Interviewer: How does a nanobody grip a surface where charged side chains, costly to strip of water, lie among small hydrophobic ones? That is the problem at this largely helical site on an FtsK domain-containing protein from Microbacterium.

The target: MATIQDLNKTLAAYGYAIIATPDADDAAKALTRAAESYLVRGDDVRVIDGASTGSFDGLVEQGAALATTAHAANRVIDQLTVELSHRRKRIGAQSWADMPKSTRPDRIVVFVDAYETITQSSIGRRLRLAEKAANIAGQGAAVGVFLVGFMRTVKPEQVSGGIAA

The starting nanobody: EVQLLESGGGLVQPGGSLRLSCAASGRSISDYDMAWFRQAPGKERELVSEIRSTGRIIYADSVKGRFTISRDNSKNTLYLQMNSLKPEDTAVYYCNAFRIRKGSSEDYWGQGTLVTVSS

In silico complex, binder last:
Amino acid sequence: MATIQDLNKTLAAYGYAIIATPDADDAAKALTRAAESYLVRGDDVRVIDGASTGSFDGLVEQGAALATTAHAANRVIDQLTVELSHRRKRIGAQSWADMPKSTRPDRIVVFVDAYETITQSSIGRRLRLAEKAANIAGQGAAVGVFLVGFMRTVKPEQVSGGIAA
Amino acid sequence: EVQLLESGGGLVQPGGSLRLSCAASGRSISDYDMAWFRQAPGKERELVSEIRSTGRIIYADSVKGRFTISRDNSKNTLYLQMNSLKPEDTAVYYCNAFRIRKGSSEDYWGQGTLVTVSS
């Protein structure tokens, strides 16, 4: 299992991470530990409970925002897509990572548990959640928005970019 | 906290019309993504239509051209005008208000109103 420092390095290098964790309980624990590390920094942490397990209510009490259905996840992703556009205009040609902390927007870290379950669900396919999430993963880091997906299985065609396991 | 109360459901013949209302209380709905969902017996709850806080409107393919979502912020009320009703539109219709932001996730549901389309 990758450490928190390994996740930070992966996000710095690739802008997103996909973590293969076959066991749902192990994934929930790893996600929770990682989310807590960003929450204590005051980051904007959003959690998508892709299998509707109910495992992340404790993170809400610590300040995370939680979405538990494919439609709620879609609303989060669409909202972040708009936020990416607003941030790009606001920060211009700069990279978010190079901005002074006093002026840069909050880091947003979106954790998606059971990534393949929610994106491959009937509703997830209809809403093109995988395509939209991939856009966040590919475009977000430059403006301070990072995606971390947890998968039970990883197939070559489902992953582009960095993988941490 | 937002409370949602649907009304306007009932029995109607195929080809008929109904207008659903969702009265919201507690907070203004203007900052929320507002939606109608429906659930027929034995089926998953599905999105019918959504009006985002940005004003963007989304319709399920099965209802495009027949249903119209709208809201009246002065009355804090969401509407669904349903025309050319078909038996497959029979379901319990639920109002939903959604907003997520740093440190806050809000996902409110009404009790539902039954729409029956039967000859």

Designer: Every structure and binding outcome here is computed, not measured. Numbering runs sequentially along each chain, and each variant builds on the incumbent, the best design so far.

Interviewer: In the binder's CDR3, I100 rests against target A65 and V76 and makes a backbone hydrogen bond to Q79, while G103 grazes target G63 and A64. Would switching to I100T/G103K improve binding?

Designer: No, a large predicted setback, with no reliable pose. Lost hydrophobic surface or lost glycine flexibility could be responsible.

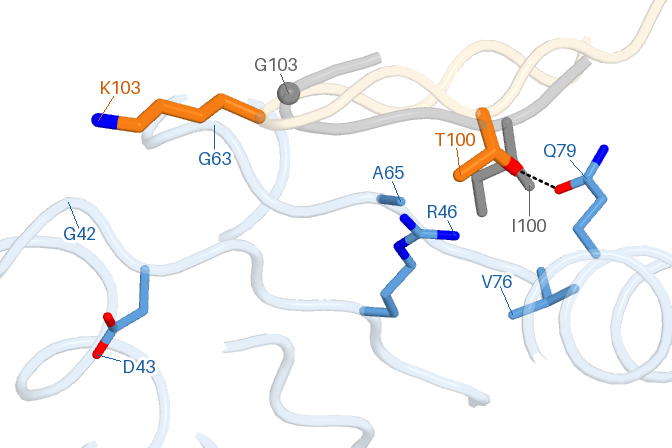
I100T/G103K, with old side chains gray, new ones orange and target residues, including A65, V76 and Q79, blue. The close-ups each come from a single predicted structure, whose polar contacts are dashed; a bond that most other predictions lack is treated as absent in the text.

Interviewer: E50 in CDR2 forms a salt bridge with target R75. S105 in CDR3 touches target A65 and L66, hydrogen-bonding to the latter's backbone. How would binding shift with E50Q/S105A?

Designer: It is predicted to weaken sharply, and no convincing complex emerges. Losing either the charge or the hydroxyl may matter.

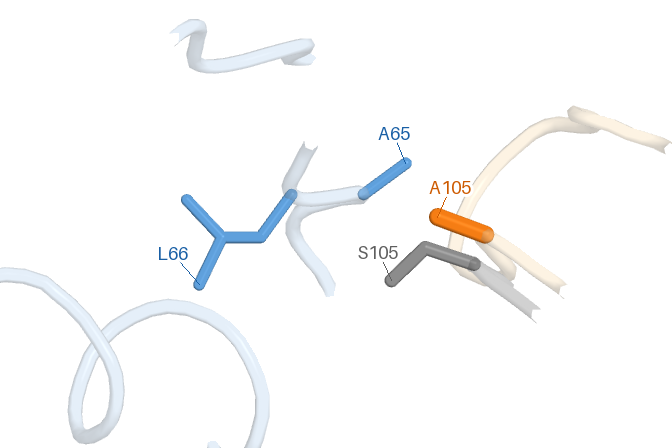
S105A beside target A65 and L66.

Interviewer: CDR3's R101 only brushes target R46 and A65, and G103 is similarly peripheral. Where does R101D/G103Y stand against the incumbent?

Designer: Far behind in the predictions, without a dependable pose. Reversing a charge or replacing glycine with a ring might disturb the loop.

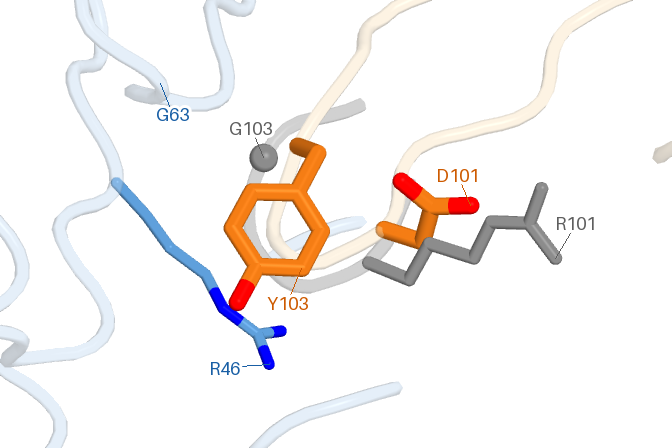
R101D/G103Y near target R46 and G63.

Interviewer: Also in CDR3, F98 lies against target A72 and R75, and S104 skims target A65. Is F98S/S104E a gain or a loss?

Designer: A large computed loss, with the binder's placement uncertain. Serine cannot fill the ring's space, though the added charge could also contribute.

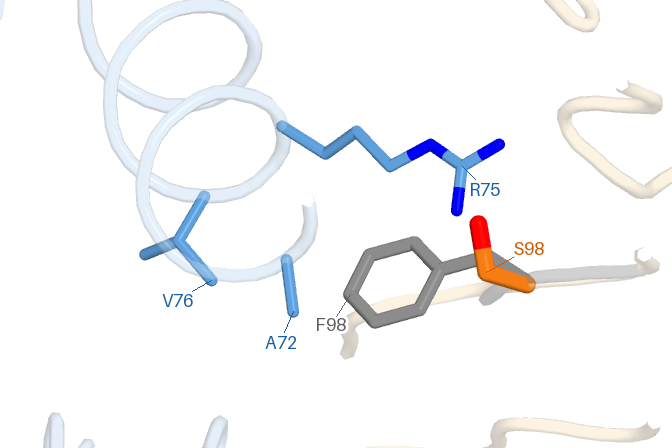
F98S laid onto the earlier design's pose, with target A72, R75 and V76.

Interviewer: CDR2's R52 forms a salt bridge with target D78, near where F98 meets target A72 and R75. Frankly, is R52Y/F98V bad news?

Designer: Yes, predicted binding suffers. Y52 hydrogen-bonds to target D78, and V98 keeps target R75 but loses A72. The pose shifts, adding some contacts but breaking others, including binder K102's salt bridge to target D106. That trade may explain the decline.

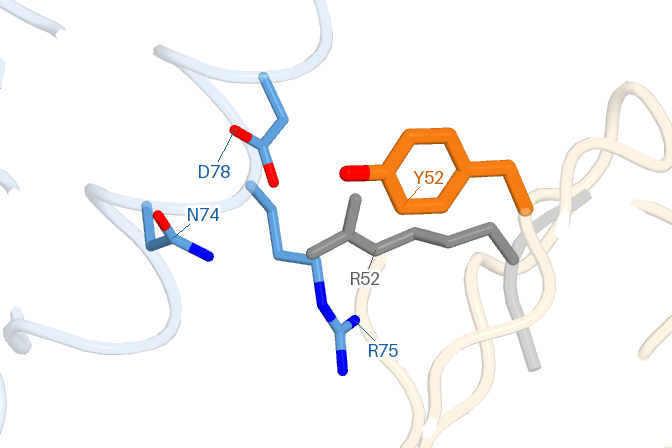
R52Y with target N74, R75 and D78.

Interviewer: D31 in CDR1 has no lasting target contact. Would adopting D31N improve things?

Designer: No, the prediction is a lateral change. Asparagine makes no stable contact either, so this charge probably matters little. The starting design remains the incumbent.

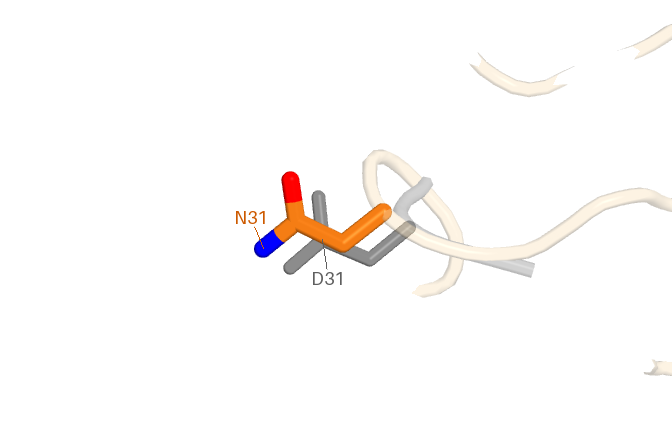
D31N, with no target residue close enough to draw.

Interviewer: CDR1's D33 grazes target R75, which F98 also contacts. What would D33W/F98Y do to binding?

Designer: It is expected to weaken greatly. No trustworthy pose appears, perhaps because larger side chains crowd that arginine.

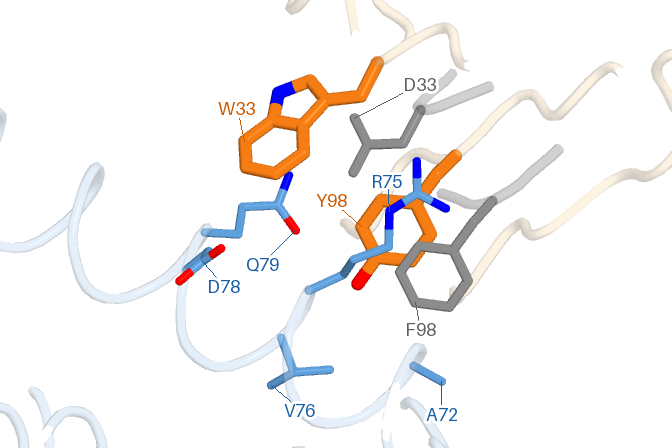
D33W/F98Y around target A72, R75, V76, D78 and Q79.

Interviewer: R52 pairs with target D78, and S105 hydrogen-bonds to target L66's backbone. Where does R52F/S105L stand?

Designer: Ahead in predicted binding, so it becomes the incumbent. F52 has no steady partner, but L105 spreads across target A65, L66 and A67. Framework E44 and R45 gain hydrogen bonds to target S122 and H71 respectively, while I100 loses its bond to target Q79. Leucine plausibly suits that nonpolar strand, though this pair cannot separate the credit.

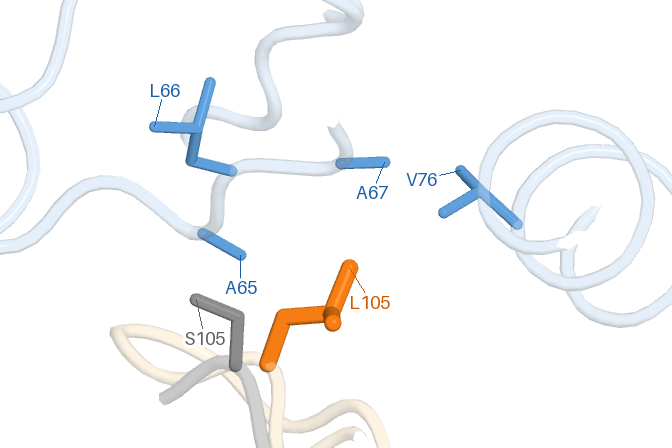
S105L with target A65, L66, A67 and V76.

Interviewer: CDR2's R56 has no regular contact, and S104 only skims target A65. Is R56E/S104I a gain or a loss, in your view?

Designer: A predicted gain, and both mutations carry forward. E56 meets target V82 and hydrogen-bonds to H86, while I104 stays marginal. F52 now settles against target D78 and V82, although F98 loses target A72 and L105 retains only target A67. Closer seating of CDR2 on the helix may be the benefit.

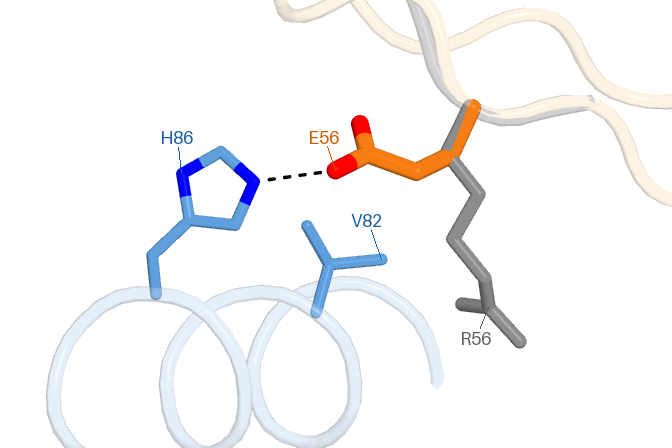
R56E with target V82 and H86, the old binder laid onto the new pose.

Interviewer: R99 in CDR3 has no persistent target contact. Plainly, is R99L bad news?

Designer: No, good news: modelled binding rises, making this the incumbent. L99 has no steady contact either, but neighbouring F98 regains target A72. Direct contacts don't explain it; an effect on loop shape might.

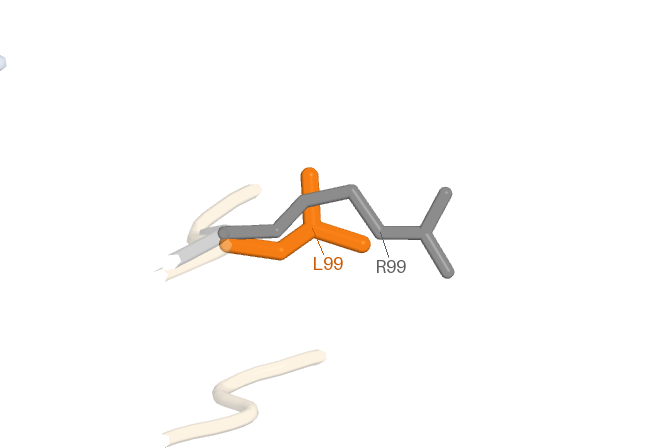
R99L, with no target residue near enough to show.

Interviewer: Binder L105 now rests on target A67. Would trading the incumbent for the reversion L105S help?

Designer: No, a predicted setback. Serine restores the hydrogen bond to target L66's backbone, but the A67 contact goes, as does binder I100's packing against target Q79. Nonpolar contact seems worth more here than that bond.

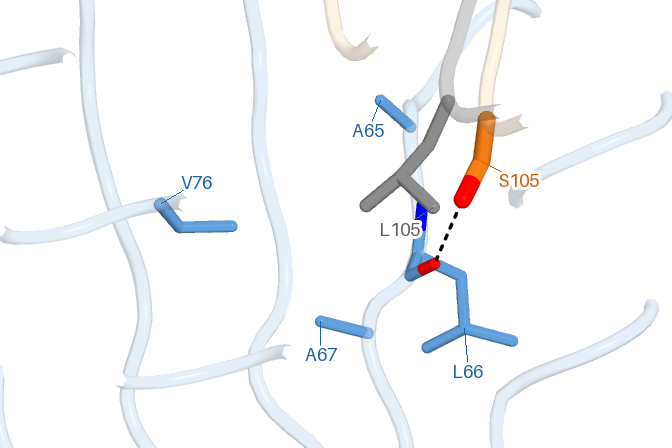
L105S beside target A65, L66, A67 and V76.

Interviewer: Binder F98 now nestles among target A72, R75 and V76. How would binding respond to F98Y alone?

Designer: It would weaken greatly, the predictions say. Tyrosine keeps only target R75, and binder E50 stops packing against that arginine. The added hydroxyl probably fits poorly in a snug, largely nonpolar space.

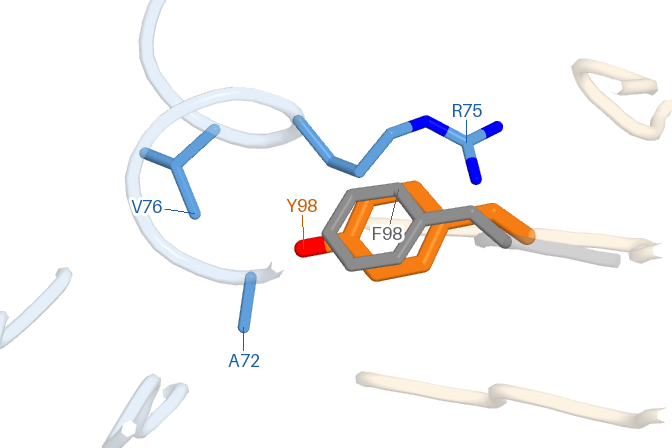
F98Y with target A72, R75 and V76.

Interviewer: E50 pairs with target R75 but sits near the like-charged D78, and L105 touches target A67. Where does E50D/L105R fall?

Designer: Far behind the incumbent computationally, with no credible pose. Aspartate may be too short for the salt bridge, or arginine unsuited to the nonpolar strand.

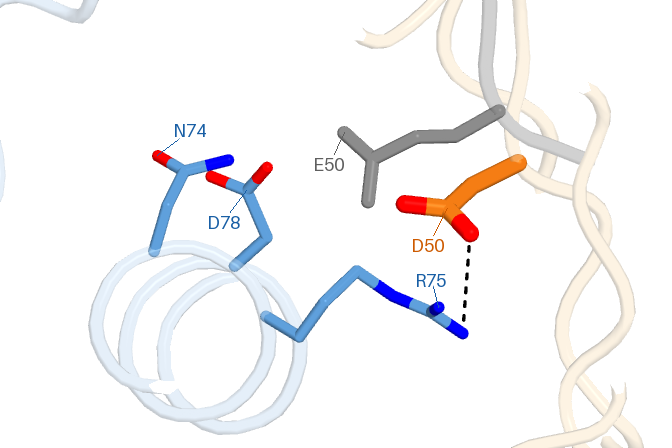
E50D near target N74, R75 and D78.

Interviewer: CDR2's I58 leans on target D78, and F98 on target A72, R75 and V76. Gain or loss for I58T/F98L?

Designer: A large predicted loss. T58 disengages, L98 holds only target R75, and I100 loses target A65 and Q79. The smaller side chains probably leave the interface underfilled.

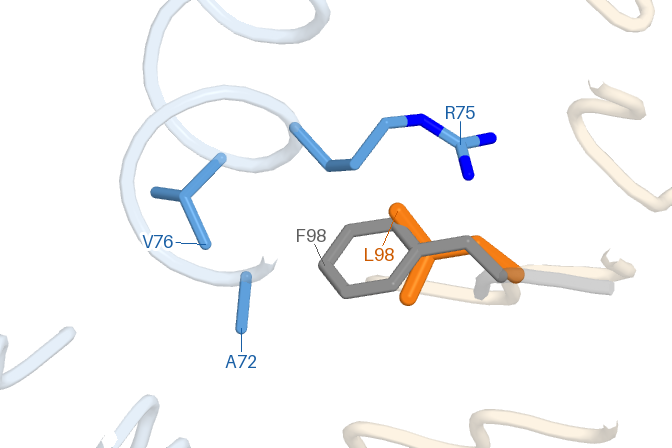
F98L with target A72, R75 and V76.

Interviewer: D33 now makes a backbone hydrogen bond to target R75, and CDR3's D107 brushes target A72. Honestly, is D33T/D107V bad news?

Designer: Yes, computed binding suffers badly. T33 keeps the bond and V107 has no steady partner, yet binder E44 and L47 lose target S122 and L127, and E50 loses packing against target R75. Local contacts explain little; removing negative charge near that arginine may contribute.

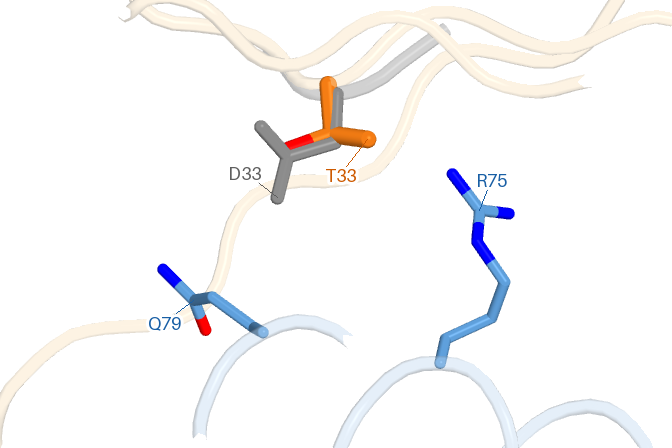
D33T beside target R75 and Q79.

Interviewer: Which design is best overall?

Designer: The one carrying R52F/R56E/R99L/S104I/S105L, predicted to bind far better than the start.

Its sequence: EVQLLESGGGLVQPGGSLRLSCAASGRSISDYDMAWFRQAPGKERELVSEIFSTGEIIYADSVKGRFTISRDNSKNTLYLQMNSLKPEDTAVYYCNAFLIRKGILEDYWGQGTLVTVSS

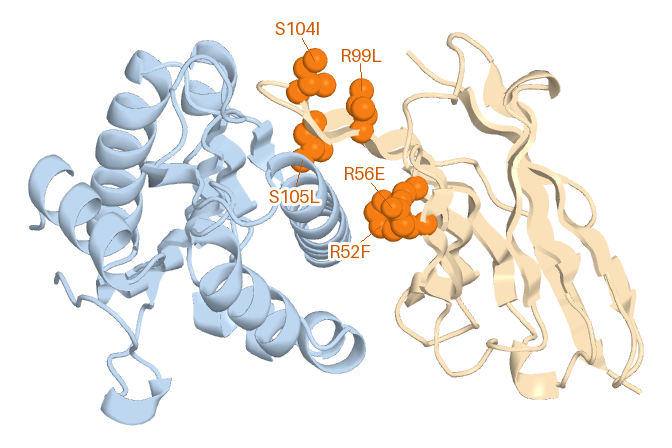
The whole final complex, target pale blue and binder pale orange, with side chains that differ from the start as orange spheres.

Interviewer: So what does this target want from a binder?

Designer: The predictions favor surrounding target R75 with glutamate at binder position 50, a hydrogen bond from N96 and phenylalanine at 98. They favor hydrophobic I100 and L105 along the target's A65 to A67 strand, and leucine over arginine at binder position 99. Binder F52 and E56 cover the target helix from D78 to H86, though neither mutation appears alone. Binder K102 pairs with target D106, and framework residues reach target H71, S122, R126 and L127.

The clearest things to avoid are tyrosine at 98 and a return to serine at 105. Shrinking binder F98 or replacing its D33, E50 or G103 also looks risky, but that evidence comes only from paired mutations.